# Designing a minibinder against RecU

The target is the Holliday junction resolvase RecU from Lachnospiraceae.

Target sequence: MAKSVGKLFEEEIKASFPQDFYVERYKDDTAGFKGVANPADFRLYKYPLTFLLELKSHKGKSIPLEKIRNSQLRGMRKATPHKGVYCGFLLNYRDLEETYYITFEDLVRDFYIVTAKGDFEIKPEGRKSVPVEWCKENGVRIEQRKKRVKYSYNLSSLLSRYFGGVK

Starting binder: SSEEKFIKYFEKIQKGEKLSDEEIEVMKKFVEENFGDDEEKMKAWMKKTPEFQKLKKKFGFSYRYAYKLIMFIVN

Backbone model:
Amino acid sequence: MAKSVGKLFEEEIKASFPQDFYVERYKDDTAGFKGVANPADFRLYKYPLTFLLELKSHKGKSIPLEKIRNSQLRGMRKATPHKGVYCGFLLNYRDLEETYYITFEDLVRDFYIVTAKGDFEIKPEGRKSVPVEWCKENGVRIEQRKKRVKYSYNLSSLLSRYFGGVK
Amino acid sequence: SSEEKFIKYFEKIQKGEKLSDEEIEVMKKFVEENFGDDEEKMKAWMKKTPEFQKLKKKFGFSYRYAYKLIMFIVN
């Protein structure tokens, strides 16, 4: 059975995490169960930092914002005020073979407004998708290499940069 | 110069190396003296500084990312 690009990307990223991080994959808990959603696909911990990473993979030059659930944004908003907690997205432009890390804060700043109820709505006069060019202006490109039919991703390079200034 | 040290220490960060307290203080002082918390001022410096531009190309970061990481390091 052919796997979706989202499932392939998740497997590739899971295999790419540095060994010195504690990695926890959030369980799939949304099948028919209302009101419970994970803030991200993965939680990574290495003293003293925590990363919550959501994965999105899409063919084309833009990733539709509809692929990002409001519950995920709410979960990340609750997590980011805690010192040492970083929330963000790995955006994979599958057919371009380009992958970027972008932060929750930058995504919300440029694509969303917060309603009076605390929900996230896409800006009425804004884009409805995340163009790869926006990622070039706002994020970090993740080096990837093709290994036969799957990719590997240099997540160590991304994650280690945060530890250079920690005491 | 303090500019040359700042760029060298930021390169160390991009390589995954840990900075000493003294190196962080040098970066903090350079930021405070030249930019404060003004993102646009720092980005303008980044855009006009050839050695910093070489780092940007080598490590694939955006100006926004660099600003936020620098402020995280020095604060």
């Amino acid at each position: 059975m052919a796997k979706s690009v989202g499932k392939l990307f998740e497997e590739e990223i899971k295999a790419s995490f540095p060994q010195d991080f504690y990695v926890e994959r959030y369980k799939d808990d949304t099948a028919g169960f209302k009101g419970v959603a994970n803030p991200a696909d993965f939680r990574l911990y290495k003293y003293p930092l925590t990363f919550l990473l959501e994965l999105k993979s899409h063919k084309g030059k833009s990733i539709p914002l509809e692929k990002i659930r409001n519950s995920q944004l709410r979960g990340m908003r609750k997590a980011t005020p805690h010192k040492g907690v970083y929330c963000g997205f790995l955006l994979n432009y599958r057919d371009l073979e380009e992958t970027y890390y972008i932060t929750f804060e930058d995504l919300v700043r440029d694509f969303y407004i917060v309603t009076a109820k605390g929900d996230f709505e896409i800006k009425p006069e804004g884009r409805k998708s995340v163009p790869v060019e926006w990622c070039k202006e706002n994020g970090v490109r993740i080096e990837q290499r093709k290994k036969r039919v799957k990719y590997s991703y240099n997540l160590s390079s991304l994650l280690s940069r945060y530890f250079g200034g920690v005491k | 110069s303090s500019e040359e040290k700042f760029i060298k220490y930021f390169e160390k960060i991009q390589k995954g190396e840990k900075l000493s307290d003294e190196e962080i203080e040098v970066m903090k002082k350079f930021v405070e003296e030249n930019f404060g918390d003004d993102e646009e001022k720092m980005k303008a410096w980044m855009k006009k500084t050839p050695e910093f531009q070489k780092l940007k190309k080598k490590f694939g970061f955006s100006y926004r990312y660099a600003y936020k990481l620098i402020m995280f390091i020095v604060n």

All structures and binding changes described here are computed predictions, and none has been checked by measurement.

## The binder's first loop and helix 4

What happens with phenylalanine in place of the binder's Lys18? The substitution is predicted to impair binding severely. This loop lysine rests against the target's Gly164 and hydrogen-bonds to the backbone of Val166. A phenyl ring cannot donate that bond, and the candidate has no reliable modelled position on the target.

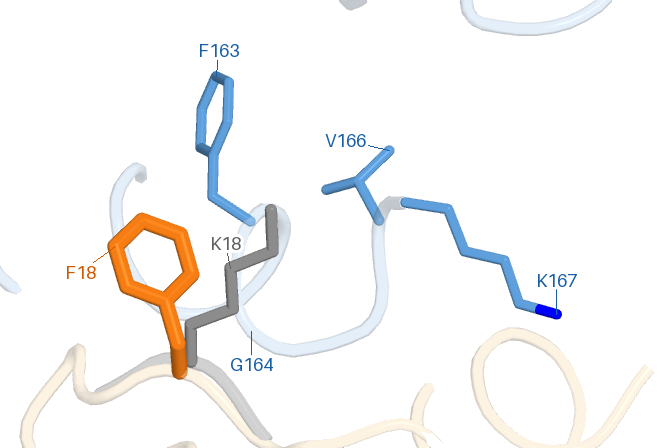
Phenylalanine (orange) in place of Lys18 (gray), overlaid on the earlier pose near the target's Gly164 and Val166 (blue). These views use one predicted model apiece and draw its polar contacts as dashes; the discussion ignores those that don't recur across predictions.

How does isoleucine fare in place of Phe59, in helix 4? It is predicted to impair binding. Phe59 hydrogen-bonds to the target's Arg161 through its backbone, which isoleucine shares, yet the complex becomes uncertain. The contacts do not explain why.

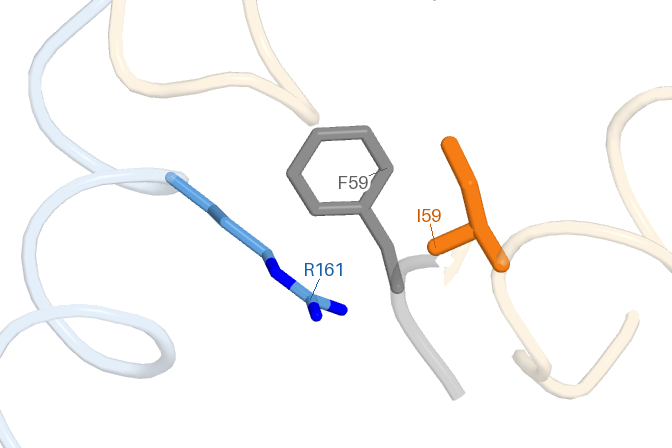
Isoleucine in place of Phe59, beside the target's Arg161.

And glutamate in place of Lys18? This candidate is also predicted to impair binding, and no dependable arrangement emerges. Like phenylalanine, glutamate cannot donate a hydrogen bond to the target's Val166 backbone, which may be the shared problem. The starting binder remains the best design so far.

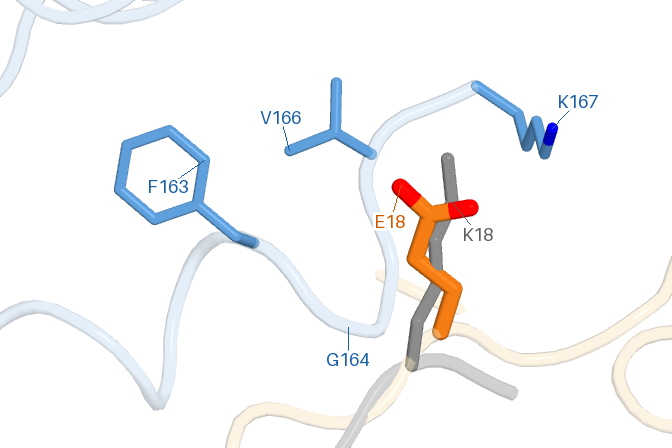
Glutamate in place of Lys18, near the target's Gly164, Val166 and Lys167.

## Helix 5 and the binder's N-terminal region

What does alanine do in place of Arg64, in helix 5? Predicted binding is about the same, and the substitution is not kept. Arginine forms a salt bridge with the target's Asp106 but lies near its positively charged Arg109. Alanine makes little contact, so losing both attraction and repulsion may roughly balance out.

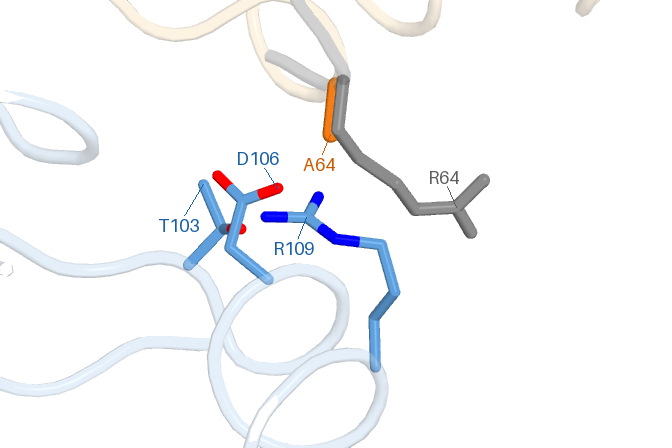
Alanine in place of Arg64, with the target's Thr103, Asp106 and Arg109.

What about tryptophan in place of Arg64? It is predicted to improve binding greatly, and this becomes the best design so far. The broad ring lies against the target's Thr103, Glu105 and Asp106 and hydrogen-bonds to Glu105. The binder also shifts, trading some contacts for new hydrogen bonds from its Lys56 to the target's Glu137 backbone and from its Ser62 to Asp106. Since alanine also removes the repulsion, the gain probably comes from what tryptophan adds.

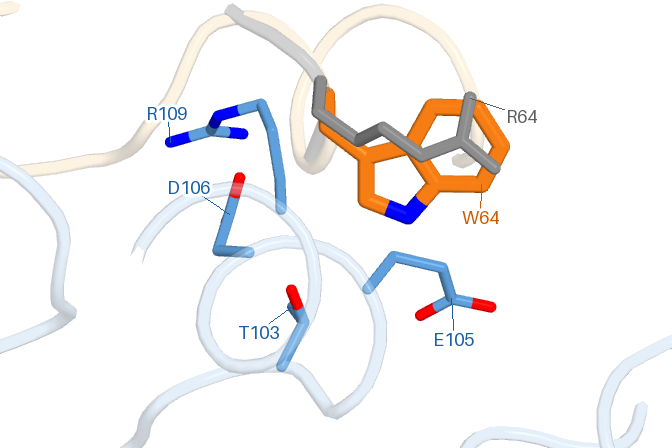
Tryptophan in place of Arg64, with the target's Thr103, Glu105, Asp106 and Arg109.

With Trp64 carried forward, how does aspartate do in place of Lys18? The prediction is that it impairs binding sharply. Lysine still bonds to the target's Val166 backbone in the shifted complex, whereas the aspartate candidate cannot be placed with confidence. All three replacements lack lysine's positive, hydrogen-donating tip, suggesting that it matters.

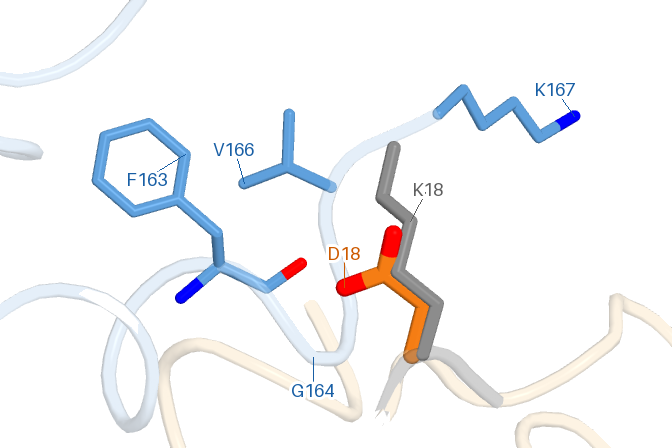
Aspartate in place of Lys18, overlaid on the earlier pose near the target's Gly164 and Val166.

What follows from lysine in place of Phe72, in helix 5? It is predicted to impair binding. The ring sits against the target's Leu49, Lys83 and Val166, while lysine only grazes Tyr86. The binder moves and loses the new bonds from its Lys56 and Ser62. A charge may be unwelcome on this partly nonpolar patch.

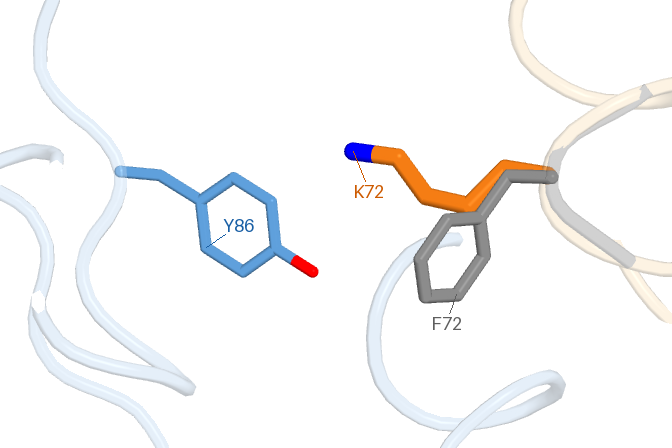
Lysine in place of Phe72, beside the target's Tyr86.

How does leucine in place of Ile13, in helix 1, compare? Leucine is predicted to improve binding and joins the best design so far. Isoleucine touches the target's Arg161 and Gly164, and leucine only Gly164. However, the binder's Leu19 now lies against Gly164 too, and its Gly60 backbone bonds to Arg161. Branching farther from the backbone may let these neighbours settle closer.

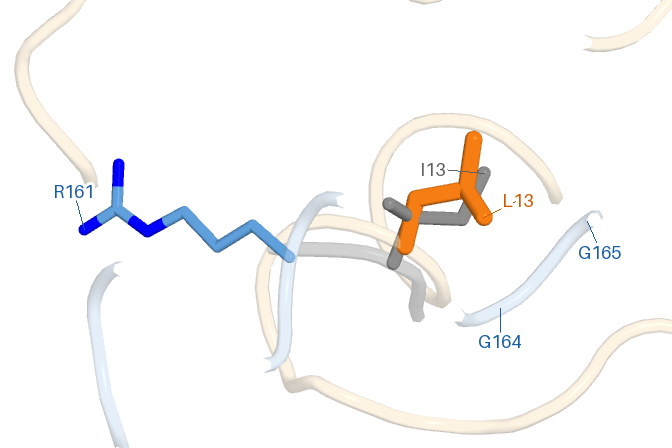
Leucine in place of Ile13, with the target's Arg161, Gly164 and Gly165.

## Helix 5 and the loop leading into it

What is the effect of methionine in place of Lys68? It is predicted to impair binding heavily. By now this lysine hydrogen-bonds to the target's Thr80 and the Val85 backbone, lies along Tyr86 and forms a salt bridge with Glu105. Methionine has similar length but no charged tip, which probably explains why no convincing complex is found.

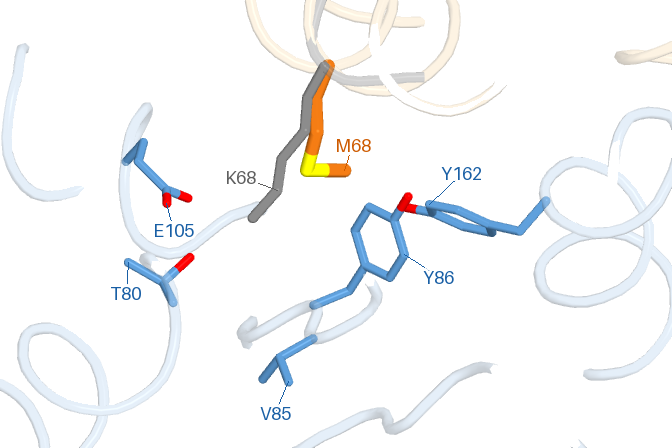
Methionine in place of Lys68, overlaid on the earlier pose with the target's Thr80, Val85, Tyr86 and Glu105.

And glutamine in place of Ser62, in the loop? This too is predicted to impair binding greatly, leaving the binder's position unresolved. Serine hydrogen-bonds to the target's Asp106. Glutamine can also donate such a bond, but may be too long for the space.

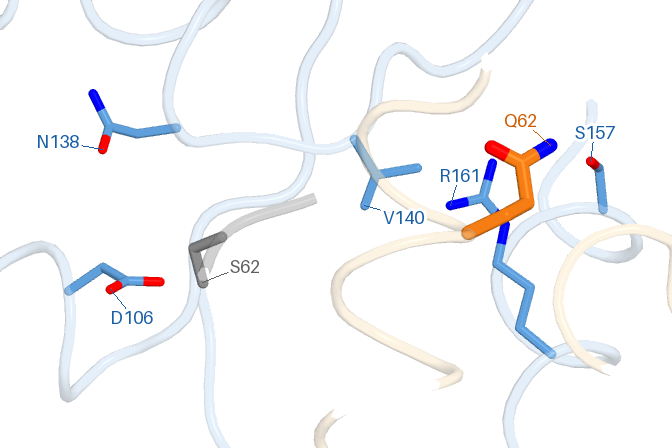
Glutamine in place of Ser62, overlaid on the earlier pose near the target's Asp106 and Asn138.

How does histidine behave in place of Phe72? It is predicted to impair binding strongly. It keeps contact with the target's Leu49 and adds hydrogen bonds to Tyr86 and the Tyr162 backbone, but leaves Lys83, Gly84 and Val166. Elsewhere, the backbones of the binder's Phe59 and Gly60 let go of Arg161. As with lysine, a polar group here seems to disturb the wider interface.

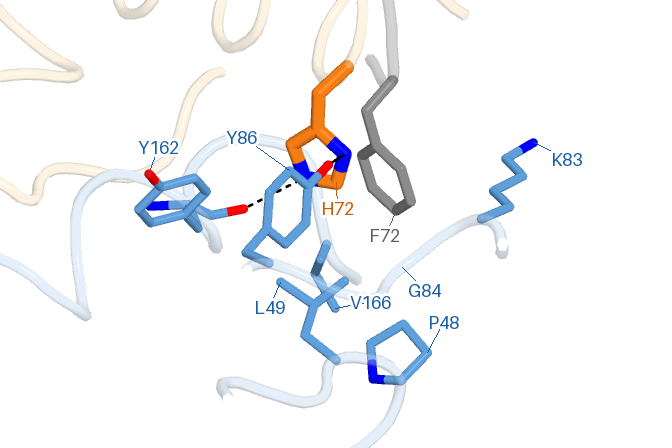
Histidine in place of Phe72, with the target's Leu49, Tyr86, Tyr162 and Val166.

What of leucine in place of Phe61? The substitution is predicted to impair binding severely, and the modelled complex is unreliable. This loop phenylalanine only brushes the target's Glu137 and Gly139, so direct contacts do not account for the loss. It may support the loop's shape.

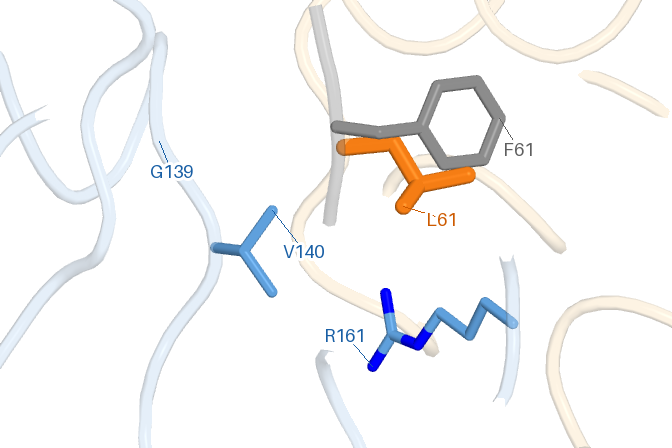
Leucine in place of Phe61, near the target's Gly139, Val140 and Arg161.

What does threonine bring in place of Tyr65, in helix 5? It is predicted to improve binding, giving a new best design so far. Tyrosine presses against the target's Arg161 and Tyr162, whereas threonine makes only faint contact with Thr103, Asp106 and Tyr162. No new interaction explains the gain, though the smaller side chain may ease crowding.

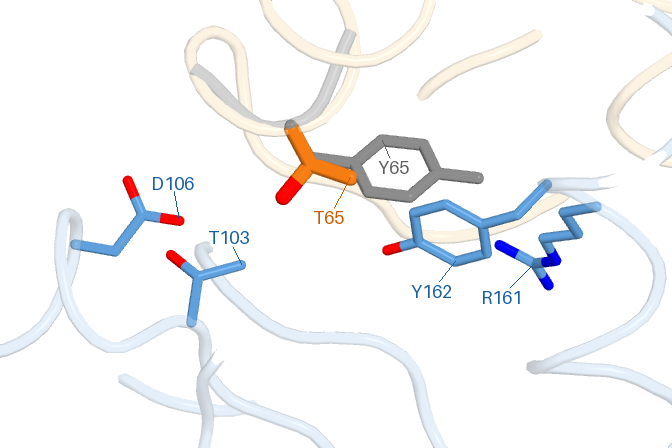
Threonine in place of Tyr65, with the target's Thr103, Asp106, Arg161 and Tyr162.

## Around the target's Arg161, Gly164 and Leu49

How does leucine do in place of Phe59? It is predicted to impair binding. The backbone bond to the target's Arg161 survives, but the binder's Leu19 loses its packing on Gly164, and its Asn75 loses a bond to Lys83. Together with the isoleucine result, this suggests that the ring helps hold the binder in shape.

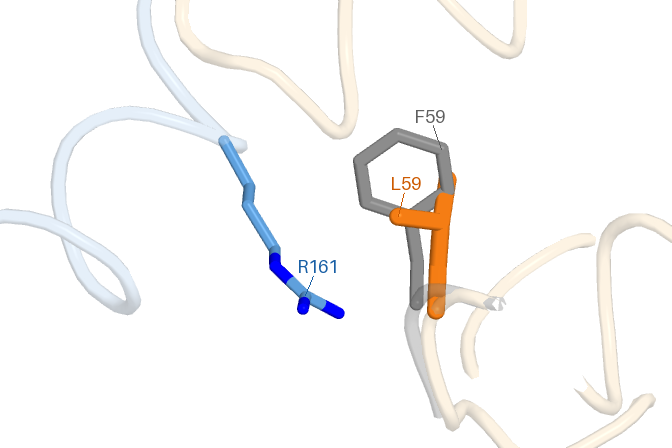
Leucine in place of Phe59, beside the target's Arg161.

What happens with phenylalanine in place of Leu13? The model predicts that it impairs binding greatly. Leucine sits against the target's Gly164, while the phenylalanine candidate has no trustworthy placement. The ring may be too bulky so near the target's backbone.

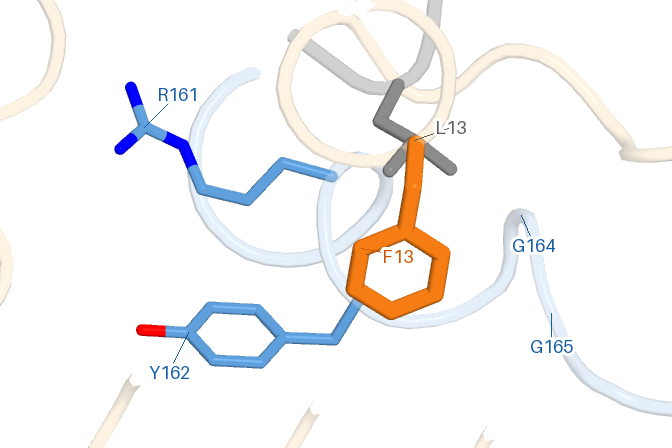
Phenylalanine in place of Leu13, near the target's Arg161, Gly164 and Gly165.

And tryptophan in place of Leu13? It is likewise predicted to impair binding greatly. It reaches the target's Phe163 and Val166 as well as Gly164, but the binder's Gln14 loses hold of Arg161, and its Lys18 no longer bonds to Val166. The extra bulk appears to displace useful neighbours.

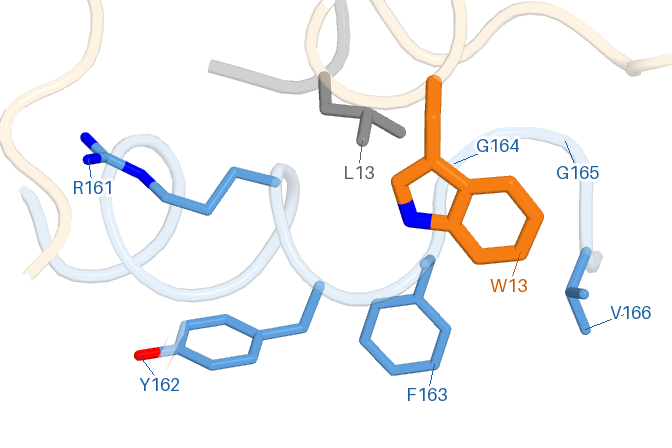
Tryptophan in place of Leu13, with the target's Arg161, Phe163, Gly164 and Val166.

What does alanine do in place of Phe72? It is predicted to leave binding essentially unchanged, and phenylalanine stays. Alanine gives up the packing on the target's Leu49, Lys83, Gly84 and Val166 and scarcely reaches Tyr86. The ring therefore seems dispensable, so lysine and histidine probably suffer from the polar groups they introduce.

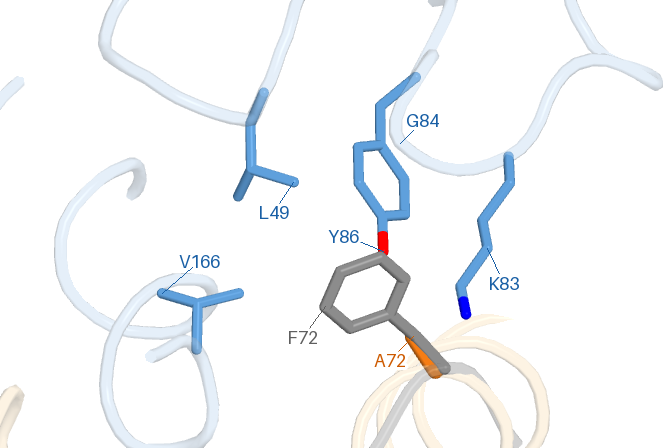
Alanine in place of Phe72, with the target's Leu49, Lys83, Tyr86 and Val166.

## What RecU asks of a binder

The best design overall carries Leu13, Trp64 and Thr65. It has a confidently modelled interface and is predicted to bind far better than the starting binder.

Final binder: SSEEKFIKYFEKLQKGEKLSDEEIEVMKKFVEENFGDDEEKMKAWMKKTPEFQKLKKKFGFSYWTAYKLIMFIVN

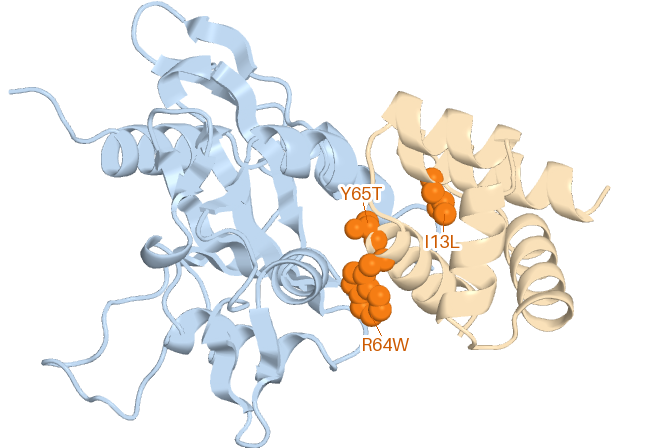
The final complex, with the target pale blue, the binder pale orange and the substituted side chains as orange spheres.

The predictions favor tryptophan at binder position 64, covering the target's Thr103, Glu105 and Asp106. They favor lysine at 68, for the target's Thr80, Val85 and Glu105, and at 18, for its Val166 backbone. Small polar side chains suit positions 62 and 65, with Ser62 bonding to the target's Asp106. Leucine fits best at 13, against the target's Gly164, and phenylalanine is preferred at 59 and 61, perhaps for structural support. Position 72 accepts nonpolar side chains as different as phenylalanine and alanine.

The predictions argue against aromatic bulk at 13, replacing Lys18 or Lys68, lengthening Ser62, aliphatic replacements at 59 or 61, and polar groups at 72. On this surface, added local contacts seem worthwhile only when the surrounding hydrogen bonds are kept or replaced.